The target was an AlpA family phage regulatory protein from Burkholderia.

Target sequence: MKPIYLDIESVSAAISLSPAVIHKLVRQEEFPKPRALSGRRVGWLTREIEEWAEARTPSEFLPPPNCGTGRRKANAHVPD

Starting antibody Fv, numbered sequentially along each chain: VH: QVQLVQSGAEVKKPGASVKVSCKAFGYTFTRGSVHWVRQAPGQGLEWVGWIDLYKGDTRYAQKFQGRVTMTRDTSISTAYMELSRLRSDDTAVYYCARAYSPYSSRLGSWGQGTMVTVSS VL: DIQMTQSPSSVSASVGDRVTIACQASQYVEFFLNWYQQRPGKAPQLLIYAADNLQSGVPSRFSGSGSGTDFTLTINSLQPEDFATYYCQQSFSDPYTFGGGTKLEIK

All structures and outcomes here were computed rather than measured, with each effect judged by comparing predicted interfaces.

## Design 1: VH S105D

The VH S105D variant's engagement with the target likely remained steady. In CDR-H3, the serine's hydrogen bond to target K33 became a salt bridge. Pairing charges also costs some of their hydration, which may have cancelled the benefit. The starting design was kept.

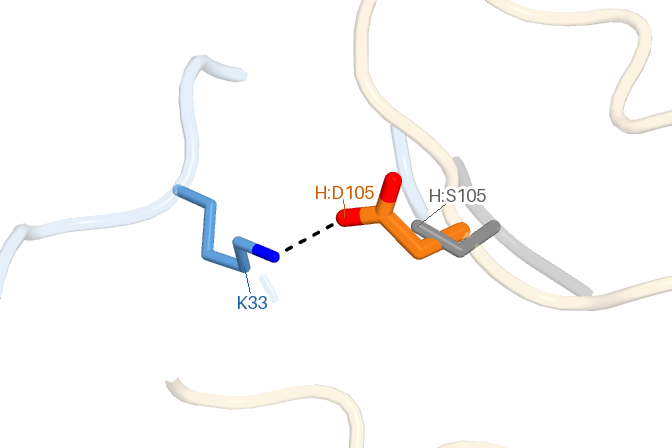
VH S105D beside target K33, with the old side chain gray, the new one orange and target residues blue. Only one of the repeated predictions is pictured each time, with dashes for its possible hydrogen bonds; the text follows the consensus of the predictions, so the two can differ.

## Design 2: VH P102K and G108A

VH P102K with G108A presumably made the binder superior to the starting design. The proline had no steady target contact, whereas the lysine formed a salt bridge with target E51. Meanwhile, VH K55 lost its own bridge to E51, and VH S101 lost a hydrogen bond to the target E29 backbone.

VH 108 had no steady contact before or after, although replacing glycine can stiffen a loop. Neither mutation could be credited alone, and both were carried forward.

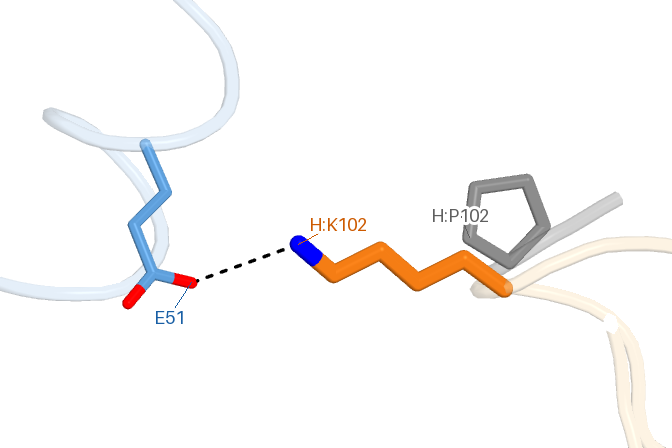
VH P102K with target E51.

## Design 3: VH R106N

VH R106N was a predicted loss for binding. The arginine had both lain against target E29 and formed a salt bridge with it. The shorter, neutral asparagine offered only a hydrogen bond, and the return of the VH S101 bond to the E29 backbone did not compensate. Reach and positive charge probably mattered here, and the arginine stayed.

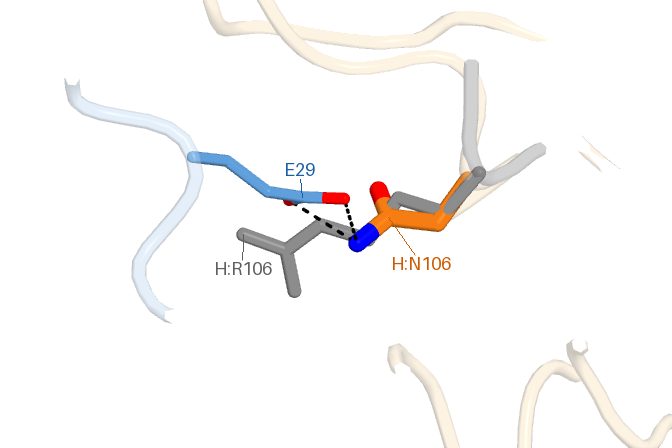
VH R106N with target E29.

## Design 4: VH A99V and K102P, VL P95T

VH A99V and K102P with VL P95T left predicted binding essentially unchanged and were not kept. Restoring the proline removed the salt bridge to target E51, while the other two sites made no steady contact in either form. VH S105 also lost its hydrogen bond to target K33, and VH K55 came near the similarly charged target R47. This tolerance cast doubt on the lysine's salt bridge as the sole source of the earlier gain.

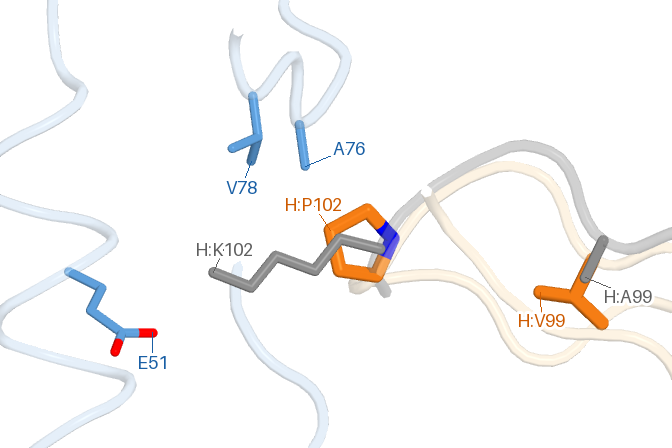
VH K102P and A99V with target E51, A76 and V78.

## Design 5: VL Y28F, F92G and Y96E

With VL Y28F, F92G and Y96E, engagement with the target likely faded sharply. All three sites lost their contacts: VL 28 with target R40, VL 92 with target A36, and VL 96 with target K33. The hydrogen bond from VH S105 to K33 went too.

Stripping two aromatic rings from CDR-L3 plausibly removed a supporting surface, and the new glutamate formed no salt bridge in return. The set was discarded.

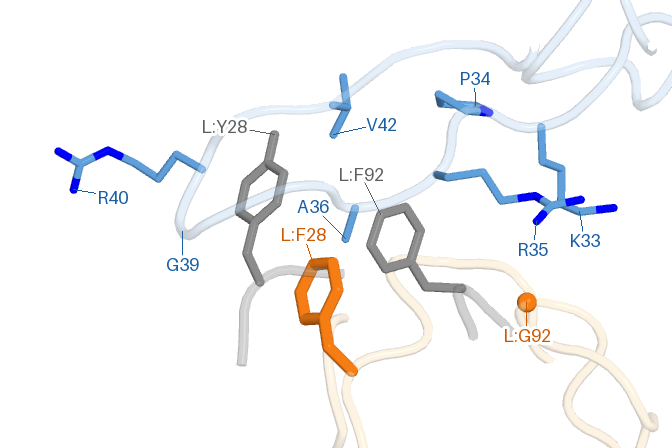
VL F92G and Y28F with target K33, P34, A36, R40 and their neighbors.

## Design 6: VH R106N, VL F32D and A50D

VH R106N with VL F32D and A50D presumably made the binder far inferior to the best design so far, and the set was dropped. The complex could not be modelled reliably, so the new contacts were unknown.

Previously, VL F32 had rested against target V26, K33 and P34, and the VL A50 backbone had hydrogen-bonded to target R27. Aspartate would poorly replace a ring on that largely nonpolar patch, which may have compounded the cost already seen for VH R106N.

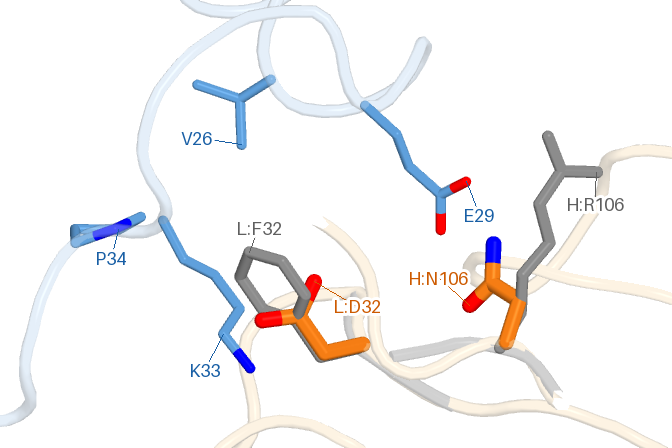
VL F32D and VH R106N laid onto the earlier design's pose, with target V26, E29, K33 and P34.

## Design 7: VH R106M, VL Y28F and Y49F

VH R106M with VL Y28F and Y49F was a computed loss for binding and was not kept. Methionine still lay against target E29 and made a backbone hydrogen bond to it, but could not form the salt bridge. VL F49 gave up the tyrosine's contact with E29 and only grazed target R27 and Q28, while VL F28 stayed against target R40.

New contacts from VH S101, VH S105 and VL A50 did not make up the difference. As with VH R106N, the missing charge was a likely contributor.

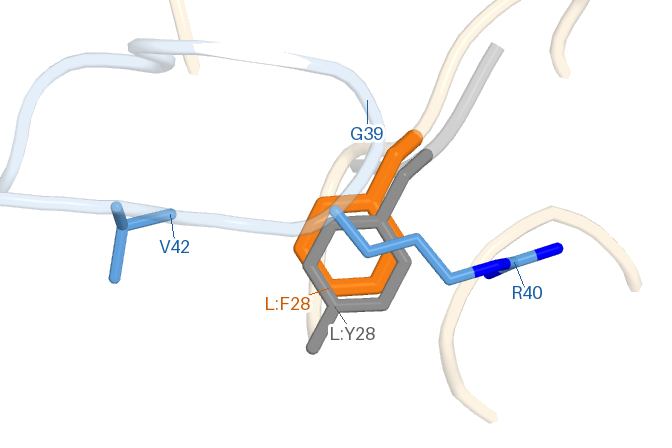
VL Y28F with target G39, R40 and V42.

## Design 8: VL E30Q

VL E30Q left modelled binding about where it was. This CDR-L1 glutamate only brushed target H23, P34 and V42, and glutamine was similarly loose against the first two. The charge seemed to matter little, and the mutation was not adopted.

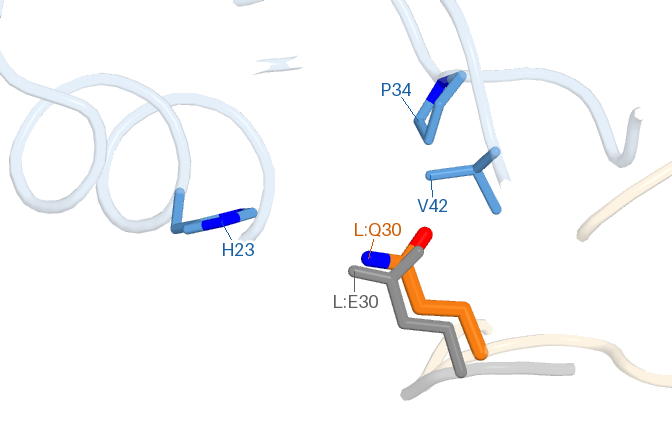
VL E30Q with target H23, P34 and V42.

## Design 9: VL Y28P, F31V and F92I

Engagement likely fell steeply with VL Y28P, F31V and F92I, and no dependable binding arrangement emerged. Before, VL Y28 had covered target R40, VL F31 had covered target V26 and R27, and VL F92 had covered target A36. The replacements were nonpolar but lacked broad, flat faces, and proline may also have distorted CDR-L1. None was kept.

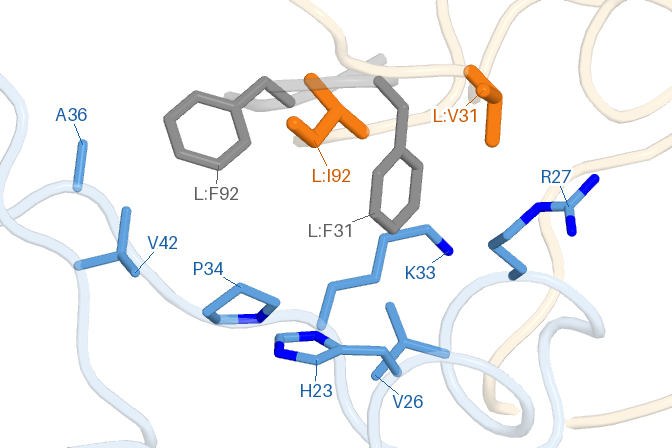
VL F92I and F31V with target V26, R27, P34, A36 and their neighbors.

## Design 10: VL E30M

VL E30M presumably made the binder superior to the best design so far. Methionine settled against target P34, which glutamate had only skimmed. Since neutral glutamine had changed little, the gain probably came from nonpolar contact with the proline ring rather than from removing charge. It came despite the loss of the bridge between VH K102 and target E51, and the mutation was carried forward.

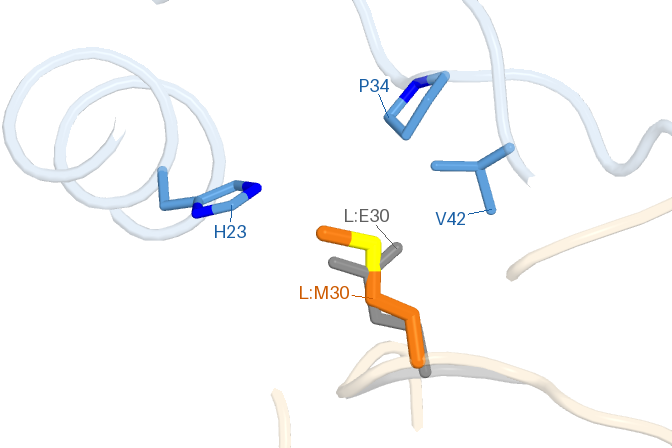
VL E30M with target H23, P34 and V42.

## Design 11: VH S105W, VL F92Y

VH S105W with VL F92Y was a predicted loss for binding. Tryptophan leaned on target K33, which the serine now hardly reached. VL Y92 kept target A36, exchanged target P34 for V42, and made a backbone hydrogen bond to K33.

Nearby, VL M30 shifted from target P34 to H23 and VL Y28 lost target V42, although VL N53 gained a bond to the target R27 backbone. Uncovering P34 may have outweighed the additions. Both mutations were dropped.

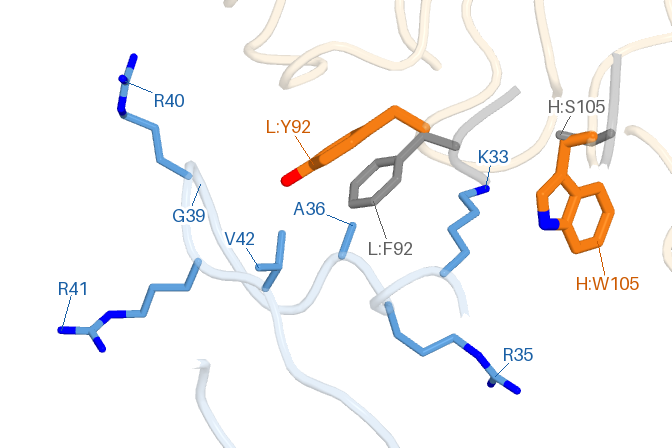
VL F92Y and VH S105W with target K33, A36, V42 and their neighbors.

## Design 12: VH Y103P

VH Y103P greatly weakened predicted binding and was rejected. The tyrosine had nestled among target E29, E30, F31, P32 and W52, whereas proline reached only P32. That stretch apparently needed a large side chain, though proline's constraint on the CDR-H3 backbone could also have hurt.

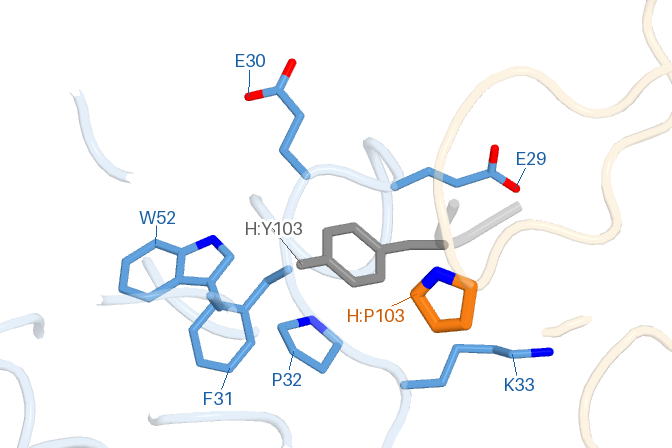
VH Y103P with target E29 through K33 and W52.

## Design 13: VH S105H, VL N53S and P95T

With VH S105H and VL N53S and P95T, engagement likely intensified. Where serine had made only glancing contact, histidine lay against target E29, bonded to it through its own backbone, and hydrogen-bonded to the target V26 backbone. VH K102 regained target E51, while VH S104 stopped packing against E29 and VL Y96 lost its bond to target K33.

Neither new VL residue contacted the target steadily, so histidine was the most plausible contributor, though it was not tested alone. All three were carried forward.

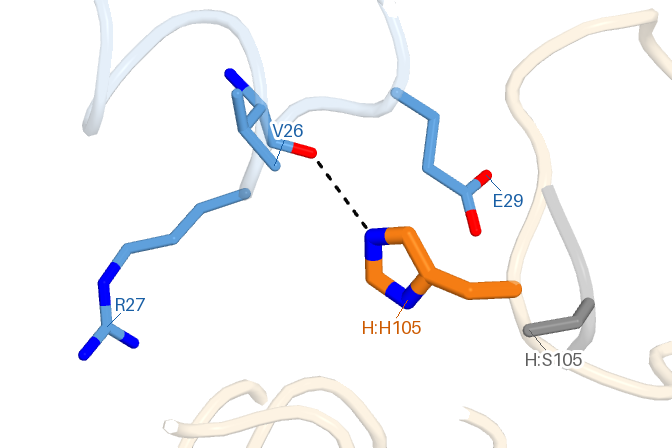
VH S105H with target V26, R27 and E29, the old binder laid onto the new pose.

## Design 14: VH Y103F

VH Y103F presumably left the binder on par with the best design so far. Phenylalanine met the same target residues as tyrosine, although the bridge from VH K102 to target E51 disappeared. Taken with the proline result, this suggested that the ring mattered and the hydroxyl was dispensable. Tyrosine stayed.

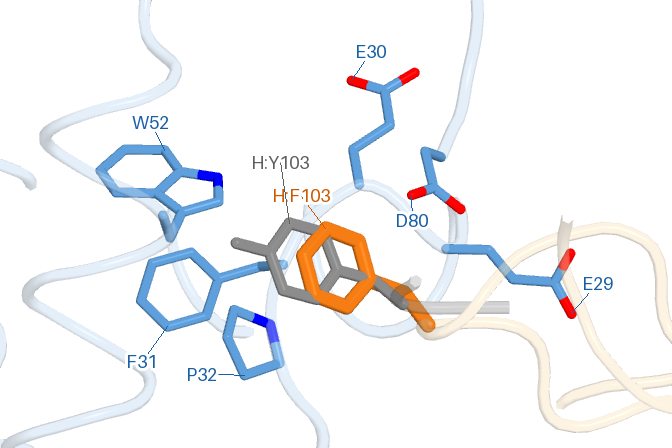
VH Y103F with target E29 through P32, W52 and D80.

## Design 15: VH T28N, G32H and H105V

VH T28N, G32H and H105V together were a modelled loss for binding and were not kept. Valine preserved the backbone bond to target E29 but lost the packing there and the bond to target V26, perhaps being too short and unable to hydrogen-bond through its side chain. Neither new CDR-H1 residue made steady contact, and VH 32 lost a faint touch on target D80, so a share of the loss could have arisen there.

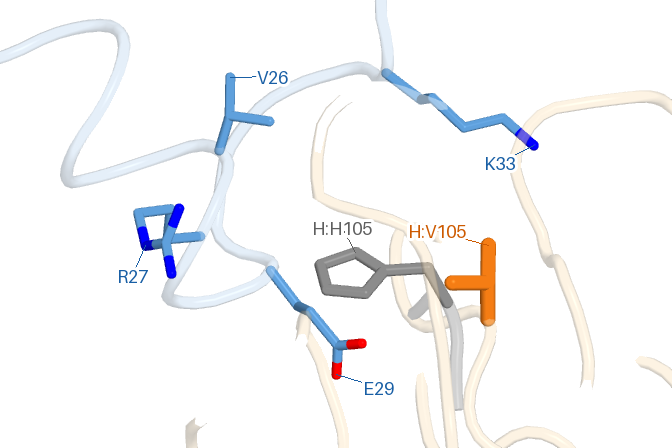
VH H105V with target V26, R27, E29 and K33.

## Design 16: VH R31A, A99V and H105F

VH R31A, A99V and H105F left expected binding about the same and were not adopted. Phenylalanine lost the bond to target V26 but kept the packing and backbone bond at target E29, which VH S104 now also leaned on. VH A31 gave up the arginine's contact with target D80, and VH 99 still had no steady contact. A ring against E29 thus seemed more important than the bond to V26.

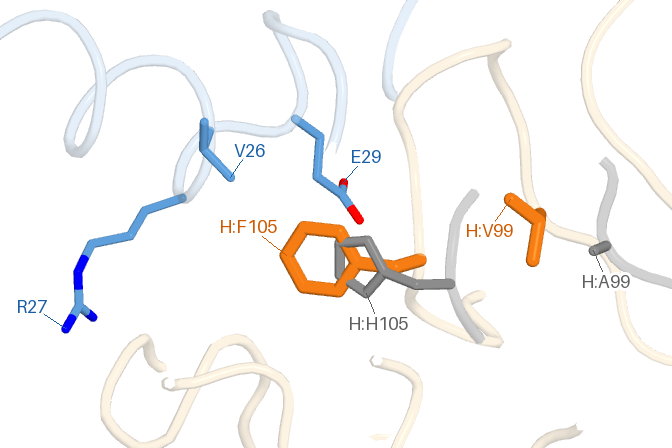
VH H105F and A99V with target V26, R27 and E29.

## Design 17: VH Y100N

The VH Y100N variant's engagement likely held steady. Neither residue had a lasting target contact, which probably explained why this CDR-H3 ring was replaceable. The mutation was not kept.

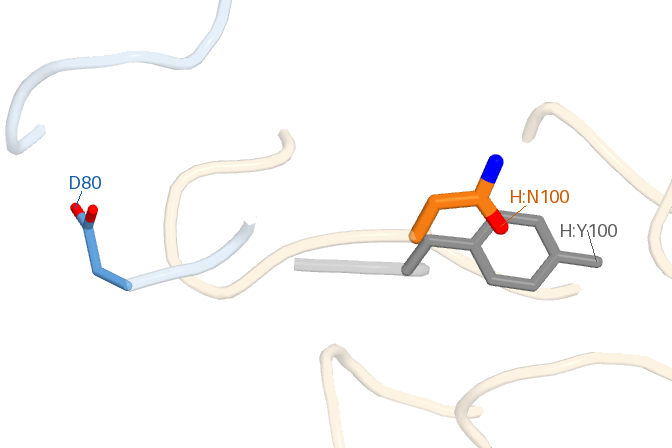
VH Y100N with target D80.

## Design 18: VH H105Y

VH H105Y presumably matched the best design so far. Tyrosine kept the contacts with target E29, lay against target R27, and hydrogen-bonded to the backbone of R27 instead of V26. This again suggested that several single-ring aromatics could serve. Histidine stayed.

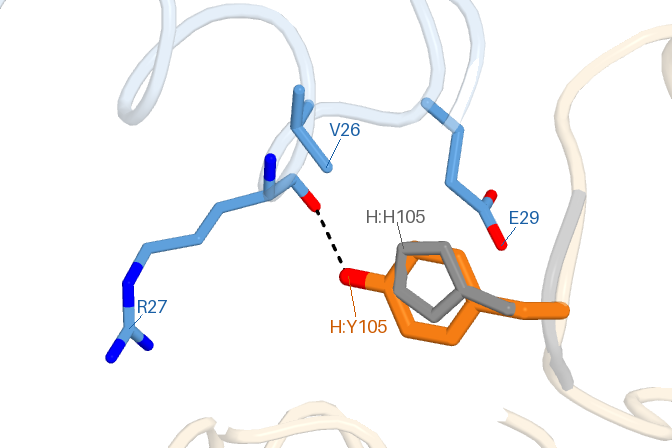
VH H105Y with target V26, R27 and E29.

## The best design overall

Design 13 was the best, with a confidently modelled interface and far better predicted binding than the start. It carried VH P102K, S105H and G108A, plus VL E30M, N53S and P95T.

Final sequence: VH: QVQLVQSGAEVKKPGASVKVSCKAFGYTFTRGSVHWVRQAPGQGLEWVGWIDLYKGDTRYAQKFQGRVTMTRDTSISTAYMELSRLRSDDTAVYYCARAYSKYSHRLASWGQGTMVTVSS VL: DIQMTQSPSSVSASVGDRVTIACQASQYVMFFLNWYQQRPGKAPQLLIYAADSLQSGVPSRFSGSGSGTDFTLTINSLQPEDFATYYCQQSFSDTYTFGGGTKLEIK

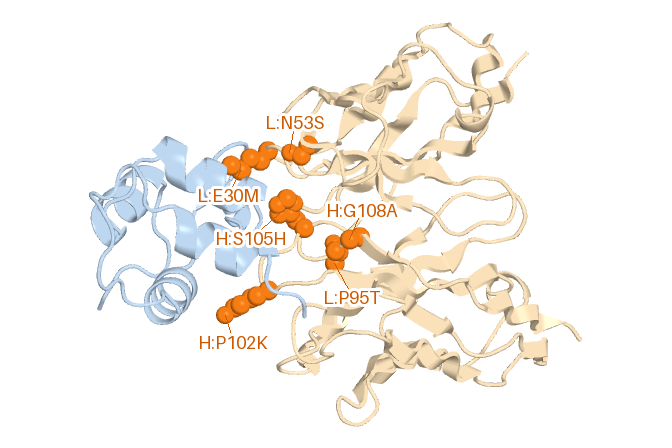
The whole final complex, with the target pale blue, the binder pale orange and side chains that differ from the start as orange spheres.

## What this target wanted from a binder

The predictions favored a CDR-H3 gathered around target E29. That meant arginine at VH 106 to pair with its charge, histidine, tyrosine or probably phenylalanine at VH 105 to lie against it, and tyrosine or phenylalanine at VH 103 to cover target E29 through P32 and W52. The bridge from VH K102 to target E51 appeared optional.

In VL, they favored methionine at 30 against target P34 and keeping the aromatics at 28, 31, 32 and 92 over target V26, R27, K33, P34, A36, R40 and V42, although those rings were only changed in combinations. The salt bridge from VL D52 to target R27 was present in both the starting and final designs but was never tested.

They argued against proline at VH 103, neutral residues at VH 106, and sets of mutations that traded the VL rings for small, branched or acidic side chains. Valine and tryptophan at VH 105 were also suspect, though each was tried only alongside other mutations.